# Side-chain substitutions in a minibinder against MPN domain-containing protein

The target is MPN domain-containing protein.

Target sequence: MTPLSEVSTKPKTLRFKVIRPVYETLVIKEELPEYINPRTRITSPEQIWEMFSYLRKETKEYFIAAHVDGKNRIVCIDQISVGSLNQSIVHPRETFKSALLSSAAAIILIHNHPTGDPTPSREDMEITRRLKDAGELLGIKVLDHIIIGDTYTSFVSQGLL

Starting binder sequence: SSFYEEILDILIEVFRVSSELARRLRQVLRMVIRGEFPSEEAIEEYLRENFPALTELQMRVMIKFLKRVFENR

Modelled complex:
């Protein structure tokens, strides 16, 4: 067997497909309280309500996970679904895969009800419970779930999370 | 498959482990669920001895996951 140092070589090009996540920029143009900015430490559901108030105007349901660092700042968001909210689309796999890749310390769930009624549906509660349980197992806590309508519902404030 | 197996599959996908390693990790999960480990420390010792191919970061995440399963089973 020829030692590697004695092997004849030729120039070659190897081509492989590489999987990589990419970020897109979400631009929010709203009238917001002075204290709201990208570096805001999240300490209350009202801050989420204000920061994501643009969702009140949307005609489709968005389901979003905000990825939070150890200082409770949002480092990125993941729009998990648009147009339909069900367990085959909003799923622990899709939610936590991105959270693990972004090294999130925790996540905050955010979605809107275009009807304006922020009352959680049974499916909202089932999805939230599944994501909470998955987060506990993965060490990425679901801090809250905020439903945005004409006002908001916080799952934590309602004792639902 | 069980909810625990669904969650393990997330870790397997993110870690990009081989099919053989994935199969072995699923077996460990089933052992934890069946109560085949006497303690959380026993789980950690087993993983470190039998899964040297995992990086230290992957190992720590896997150990924490299996300990949480142990506590909740």
């Amino acid at each position: 067997m020829t030692p590697l140092s004695e092997v004849s070589t030729k120039p070659k090009t190897l081509r492989f497909k590489v999987i990589r996540p990419v970020y897109e920029t979400l631009v929010i143009k709203e009238e917001l309280p002075e204290y709201i900015n990208p570096r805001t430490r999240i300490t209350s559901p009202e801050q989420i309500w204000e920061m994501f108030s643009y969702l009140r105007k949307e005609t489709k349901e968005y389901f979003i996970a905000a990825h939070v660092d150890g200082k409770n700042r949002i480092v990125c968001i993941d729009q998990i679904s648009v147009g339909s909210l069900n367990q085959s689309i909003v799923h622990p796999r899709e939610t936590f895969k991105s959270a693990l890749l972004s090294s999130a310390a925790a996540i905050i769930l955010i979605h809107n009800h275009p009807t304006g009624d922020p009352t959680p549906s049974r499916e909202d509660m089932e999805i939230t419970r599944r994501l909470k349980d998955a987060g506990e197992l993965l060490g990425i806590k679901v801090l809250d779930h905020i439903i945005i309508g004409d006002t908001y519902t916080s799952f934590v404030s309602q004792g639902l999370l | 498959s069980s909810f625990y197996e669904e969650i393990l599959d997330i870790l397997i996908e993110v870690f990009r482990v081989s099919s053989e390693l994935a199969r072995r990790l699923r077996q460990v999960l089933r052992m934890v669920i069946r109560g085949e480990f006497p303690s959380e420390e026993a789980i950690e010792e087993y993983l470190r001895e039998n899964f040297p191919a995992l990086t230290e970061l992957q190992m720590r995440v896997m150990i924490k996951f299996l300990k949480r399963v142990f506590e909740n089973r």

Every effect comes from comparing predicted interfaces, so structures and outcomes alike are computed, not measured.

## Trial 1: p.Ile10Leu

With p.Ile10Leu, in its first helix, the binder is predicted to bind more weakly than the starting design. Ile10 rests against the target's Pro92 and Arg93, whereas the leucine variant cannot be placed reliably on the target. The two side chains match in size and are both hydrophobic, so the position of the branch may be what matters. The starting sequence remains the working design.

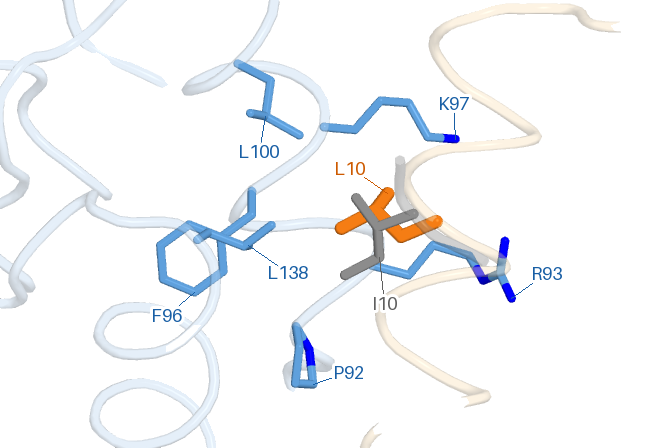
The site of p.Ile10Leu, with the old side chain in gray, the new one in orange and target residues, including Pro92 and Arg93, in blue. Each close-up shows one of several predicted models, with close polar atoms joined by dashes; the text follows the consensus of the predictions, so the two can differ.

## Trial 2: p.Arg16Lys

The loop substitution p.Arg16Lys leaves predicted binding about the same. Arg16 lies against the target's Ile19 and forms a hydrogen bond to its backbone. The shorter lysine finds no lasting partner, and the salt bridge from binder Glu6 to target Arg130 also disappears. These contacts seem to contribute little in this setting. The substitution is not kept.

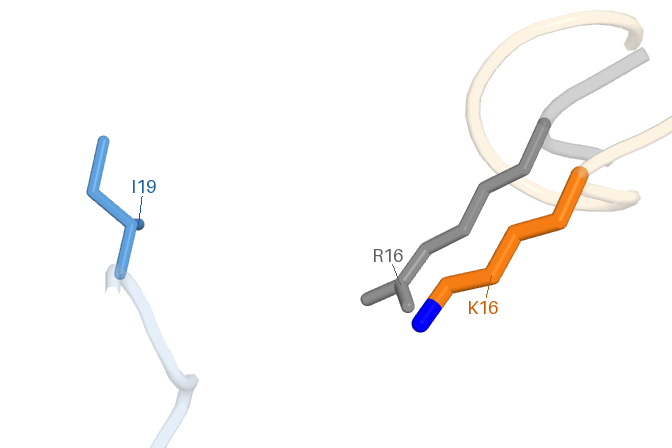
The p.Arg16Lys substitution beside target Ile19.

## Trial 3: p.Glu13Asp

Shortening an acidic side chain in the first helix, p.Glu13Asp, makes no appreciable difference to the prediction. Glu13 forms salt bridges with the target's Arg93 and Lys97 and also packs against Lys97. Aspartate, one methylene shorter, gives up the packing but keeps both bridges, which suggests that charge counts for more than reach here. The working design retains glutamate.

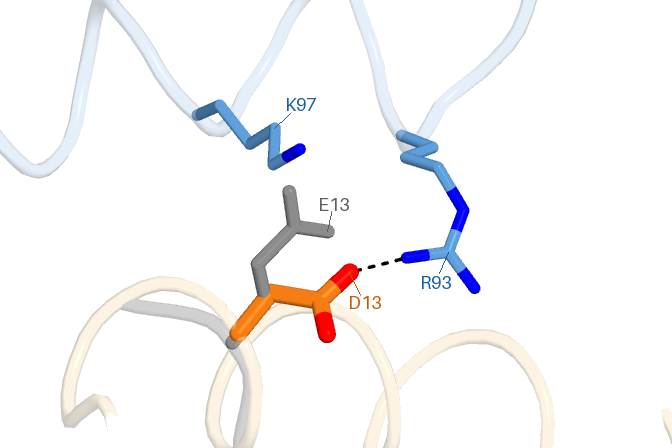
Target Arg93 and Lys97 at the site of p.Glu13Asp.

## Trial 4: p.Ile7Asn

The first-helix variant p.Ile7Asn comes out behind in the prediction. Ile7 sits on a hydrophobic patch formed by the target's Ala134, Leu137 and Leu138. The asparagine variant has no dependable bound arrangement from which to read contacts. A likely explanation is that an amide must shed water to enter this patch and gets little hydrogen bonding in return. Ile7 stays.

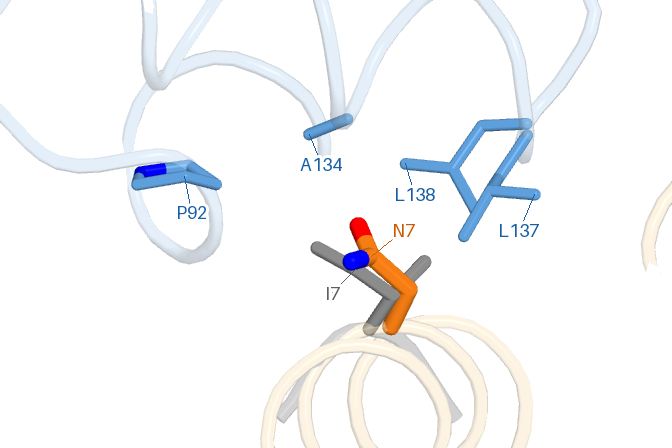
The p.Ile7Asn substitution among target Pro92, Ala134, Leu137 and Leu138.

## Trial 5: p.Glu71Arg + p.Asn72Arg

Carrying p.Glu71Arg + p.Asn72Arg in its fourth helix, the binder is predicted to bind far more tightly. Asn72 only grazes the target's Leu137, while the longer Arg72 packs against it. Position 71 has no persistent target contact before or after, and binder Arg68 loses its hydrogen bond to the backbone of target Glu136.

The added packing may help, as may the more positive charge near the target's acidic Asp133 and Glu136. Because the substitutions arrive together, neither can be credited alone. Both enter the working design.

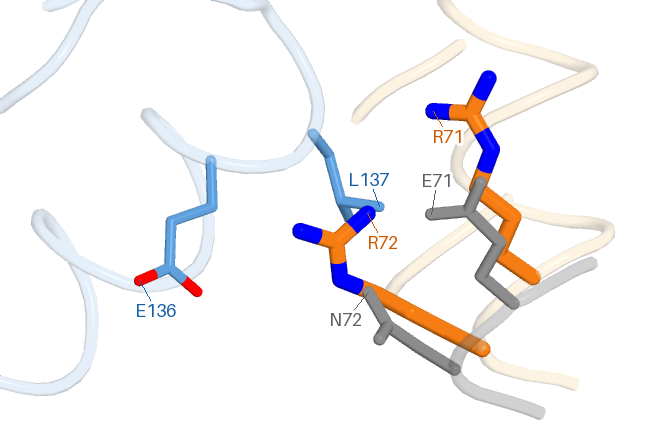
The pair p.Glu71Arg + p.Asn72Arg with target Glu136 and Leu137.

## Trial 6: p.Ile7His

Against the updated working design, p.Ile7His comes out far behind in the prediction. Isoleucine covers the target's Ala134, Leu137 and Leu138 from the first helix, but with histidine the binder's placement becomes uncertain. Like asparagine, histidine brings polar atoms to a nonpolar surface, and its rigid ring may also be harder to accommodate. The variant is set aside.

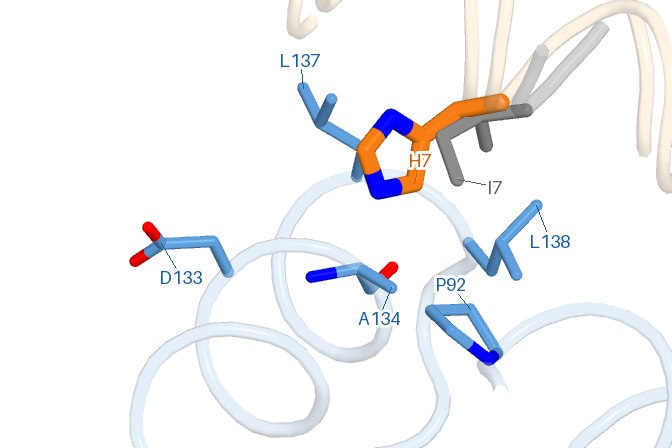
The p.Ile7His site, with target residues including Ala134, Leu137 and Leu138.

## Trial 7: p.Ser19Glu

Predicted binding is essentially unchanged by p.Ser19Glu, in the binder's second helix. Neither serine nor glutamate engages the target consistently, so the added negative charge appears to have no close partner to attract or repel. The working design keeps Ser19.

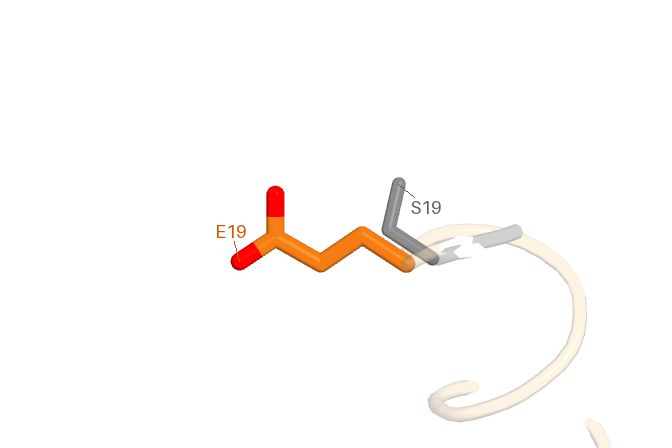
The p.Ser19Glu site, with no target residue near enough to draw.

## Trial 8: p.Glu13Arg

The charge reversal p.Glu13Arg gives a binder that is predicted to bind far more weakly. The salt bridges from this first-helix position to the target's Arg93 and Lys97 vanish, and arginine puts a positive charge close to Lys97. Attraction has probably turned into repulsion. Taken with the tolerated aspartate of trial 3, this points to a preference for negative charge, and Glu13 is retained.

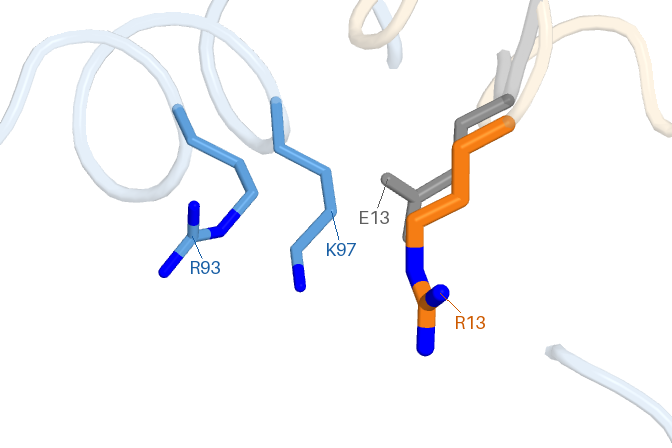
The p.Glu13Arg substitution with target Arg93 and Lys97.

## Trial 9: p.Arg73Leu

At the binder's C-terminus, p.Arg73Leu comes out ahead in the prediction. This residue lies just beyond the fourth helix, and neither arginine nor leucine makes a sustained contact with the target, so the contacts do not explain the gain. Leu73 is carried forward.

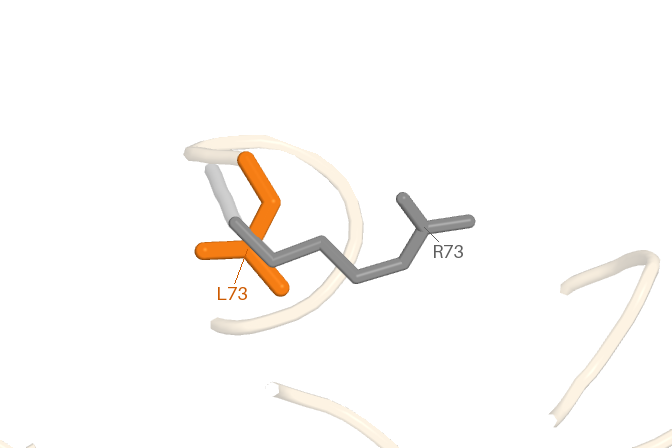
The p.Arg73Leu site, with no target residue within drawing range.

## Trial 10: p.Phe15Tyr

With p.Phe15Tyr, at the end of the first helix, the binder is predicted to bind more tightly. Phe15 has no regular contact with the target, while tyrosine just brushes the target's Leu100. The added hydroxyl lengthens the side chain and may suit a partly exposed position at the rim of the interface, although so light a touch is an incomplete explanation. Tyr15 joins the working design.

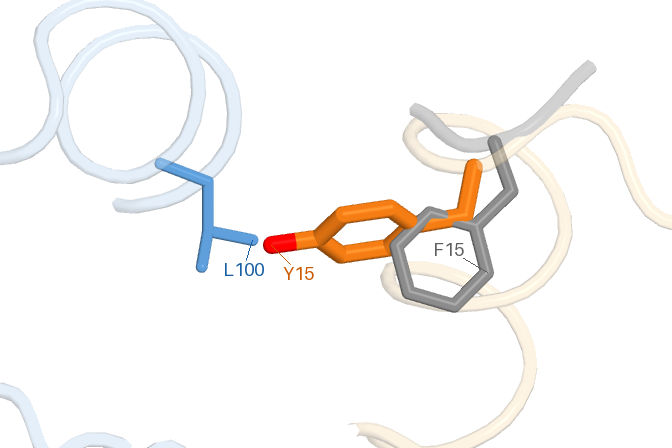
Target Leu100 beside p.Phe15Tyr.

## Trial 11: p.Val14Met

The neighbouring first-helix substitution, p.Val14Met, comes out behind in the prediction. In the working design, Val14 fits against the target's Lys97 and Leu100. Methionine keeps both partners and also reaches target Leu101, so touching more residues need not mean a better fit. Its long, flexible chain may crowd the site or cost more to immobilize than compact valine, which is kept.

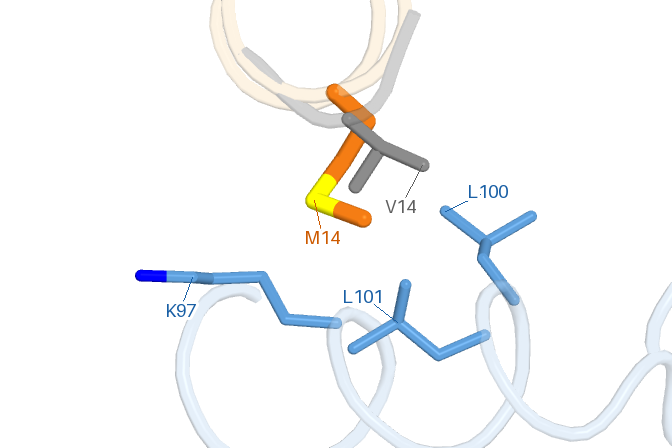
The p.Val14Met substitution with target Lys97, Leu100 and Leu101.

## Trial 12: p.Arg72Phe

In the fourth helix, p.Arg72Phe comes out about level in the prediction. Arg72, as modelled in the current working design, forms salt bridges with the target's Asp133 and Glu136 and leans on Leu137. Phenylalanine loses the bridges but packs against all three residues, while binder Arg68 gains contact with target Leu138 and Gly139. Broader packing plausibly offsets the lost charge pairing. Arg72 remains.

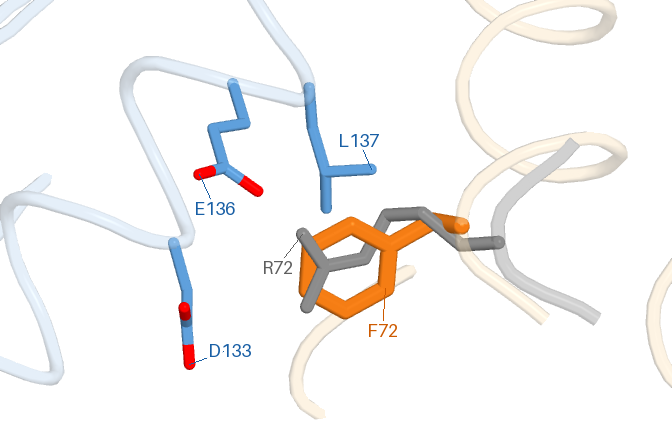
Target Asp133, Glu136 and Leu137 around p.Arg72Phe.

## Trial 13: p.Pro38Glu + p.Leu57Lys

Combining a loop substitution with one in the fourth helix, p.Pro38Glu + p.Leu57Lys, leaves predicted binding much as it is. Neither position holds a contact with the target in either form. Elsewhere, binder Glu13 loses its salt bridge to target Arg93, a hint that its pairing with Lys97 may suffice here. Neither substitution is adopted.

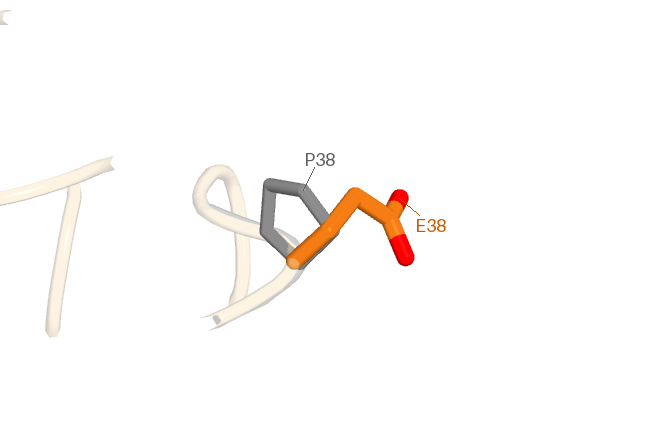
The p.Pro38Glu site, with no target residue close enough to show.

## Trial 14: p.Glu49Arg

The third-helix variant p.Glu49Arg is predicted to bind about as tightly as the working design. Neither side chain has a stable partner on the target, which may be why this charge reversal is tolerated when that at position 13 is not. Binder Arg68 gains packing on target Gly139, and binder Ile7 loses a contact that it makes with target Pro92 in the working design. Glu49 stays.

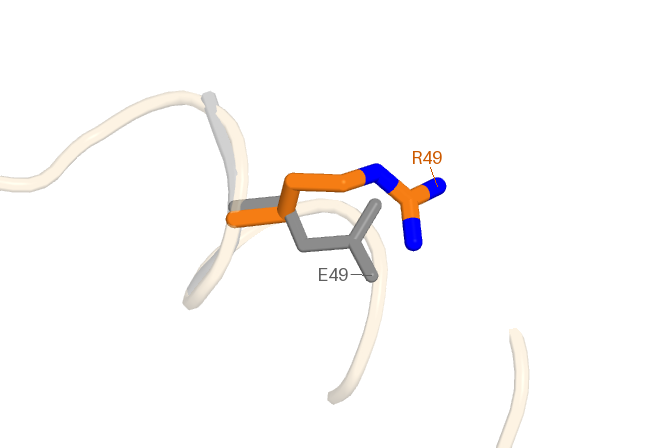
The p.Glu49Arg site, too far from the target for any of its residues to be drawn.

## Trial 15: p.Phe3His

Near the start of the first helix, p.Phe3His puts the binder far behind in the prediction. Phe3 lies across the target's Asp133, Ala134 and Leu137, whereas the smaller, more polar histidine only skims Asp133 and Leu137. Binder Ile7 also loses contact with target Pro92. A new hydrogen bond from binder Arg72 to the backbone of target Asp133 apparently cannot make up for the lost packing. The substitution is dropped.

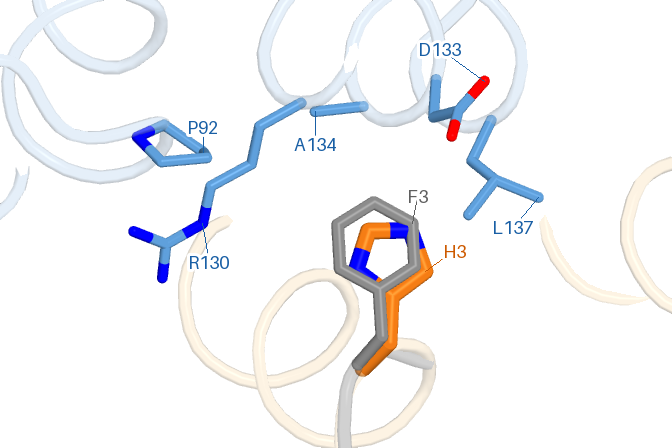
The p.Phe3His site, with target residues including Asp133, Ala134 and Leu137.

## Trial 16: p.Ile7Met

The prediction is about the same with p.Ile7Met in the first helix. Methionine reproduces the contacts of isoleucine with the target's Pro92, Ala134, Leu137 and Leu138, and binder Arg68 picks up target Gly139. Set beside asparagine and histidine, this suggests that the patch needs a nonpolar partner but allows some freedom of shape. The working design keeps Ile7.

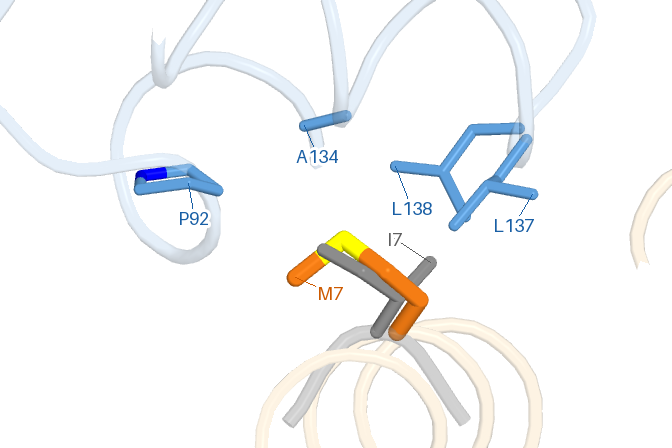
Target Pro92, Ala134, Leu137 and Leu138 around p.Ile7Met.

## Trial 17: p.Ile10Tyr

A binder bearing p.Ile10Tyr is predicted to bind far more weakly. Isoleucine at this first-helix position packs against the target's Pro92 and Arg93, and no trustworthy arrangement of the complex emerges with tyrosine. Since even leucine is disfavored, the site probably selects closely for shape, leaving little room for a large aromatic ring. Ile10 is retained.

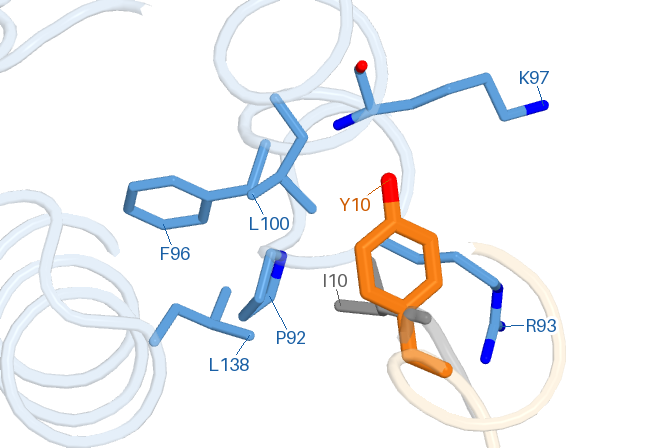
The p.Ile10Tyr site, with target residues including Pro92, Arg93 and Phe96.

## Trial 18: p.Phe3Tyr

Adding a hydroxyl in the first helix through p.Phe3Tyr leaves the binder far behind in the prediction. Tyrosine keeps contact with the target's Leu137 and forms a hydrogen bond to the backbone of Ala134, but loses the packing of phenylalanine on Asp133 and Ala134. The salt bridges from binder Glu6 to target Arg130 and from binder Arg72 to target Asp133 disappear, as does the contact of binder Ile7 with target Pro92. Arg72 instead bonds to the Asp133 backbone.

Accommodating the hydroxyl seems to displace the ring and unsettle its surroundings. The same chemical change is favored at binder position 15, where there is no steady packing on the target to disturb. Phe3 stays.

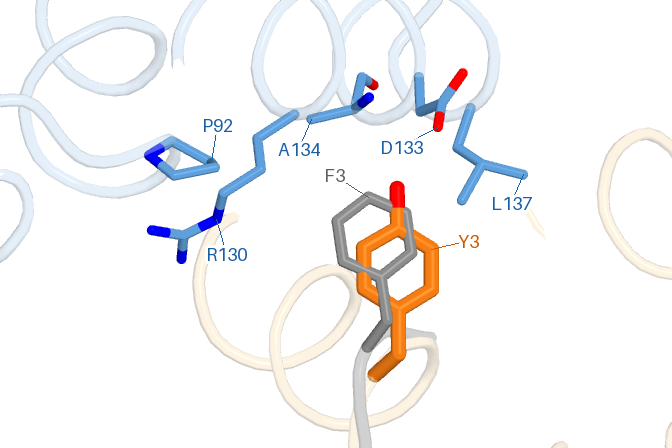
The p.Phe3Tyr site, with target residues including Arg130, Asp133, Ala134 and Leu137.

## Trial 19: p.Phe3Tyr + p.Arg72Lys

The variant p.Phe3Tyr + p.Arg72Lys, altered in the first and fourth helices, is predicted to bind far more weakly than the working design. Tyr3 again trades packing on the target's Asp133 and Ala134 for a backbone hydrogen bond, and binder Ile7 again loses target Pro92. Lys72 keeps the salt bridge to target Glu136 and the packing on Leu137, but lacks the bridge to Asp133. Tyrosine alone causes a large setback in trial 18, so it probably dominates here, and the effect of lysine is unresolved. Neither substitution is kept.

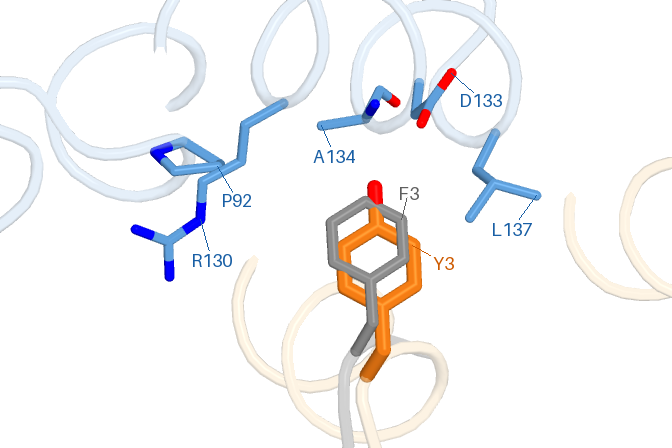
The p.Phe3Tyr substitution in this variant, with target Pro92, Arg130, Asp133, Ala134 and Leu137.

## The final design

The best design of the series carries p.Phe15Tyr + p.Glu71Arg + p.Asn72Arg + p.Arg73Leu and is predicted to bind far more tightly than the starting design. Its interface is modelled with confidence.

Final binder sequence: SSFYEEILDILIEVYRVSSELARRLRQVLRMVIRGEFPSEEAIEEYLRENFPALTELQMRVMIKFLKRVFRRL

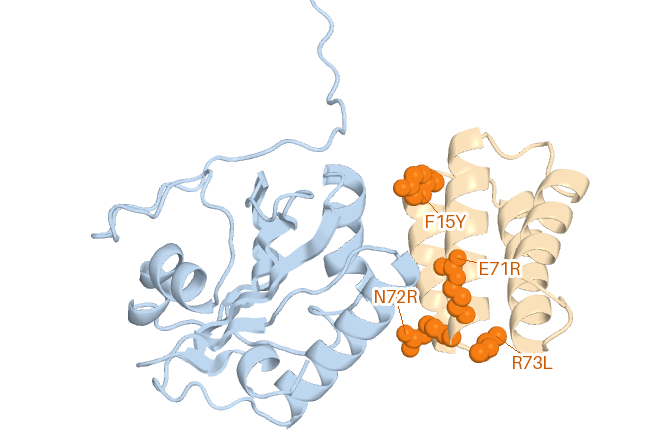
The whole final complex, with the target in pale blue, the binder in pale orange and the side chains that differ from the start as orange spheres.

## What this target wants from a binder

The predictions favor a first helix with a closely fitted hydrophobic face. They prefer phenylalanine at binder position 3, over the target's Asp133, Ala134 and Leu137, and a nonpolar chain, isoleucine or methionine, at position 7. The beta-branched Ile10 and Val14 fare better than the alternatives tried. Binder Tyr4, Phe65 and Arg68 also gather on target Leu137, and binder Leu11 covers target Leu100 and Leu138, although these four positions are untested.

Around this core, the predictions favor an acidic residue at binder position 13, facing the target's Arg93 and Lys97. Position 72 suits a large side chain that reaches target Leu137, either arginine with its salt bridges or phenylalanine with its wider packing. Binder Arg71 is supported only in company with Arg72, while Tyr15 and Leu73 are favored for reasons that the contacts leave largely open.

The changes to avoid, according to the predictions, are polar groups at binder positions 3 and 7, altered branching or a bulky ring at 10, a positive charge at 13 and a longer chain at 14. A new hydrogen bond is unlikely to help if it comes at the expense of packing in the core.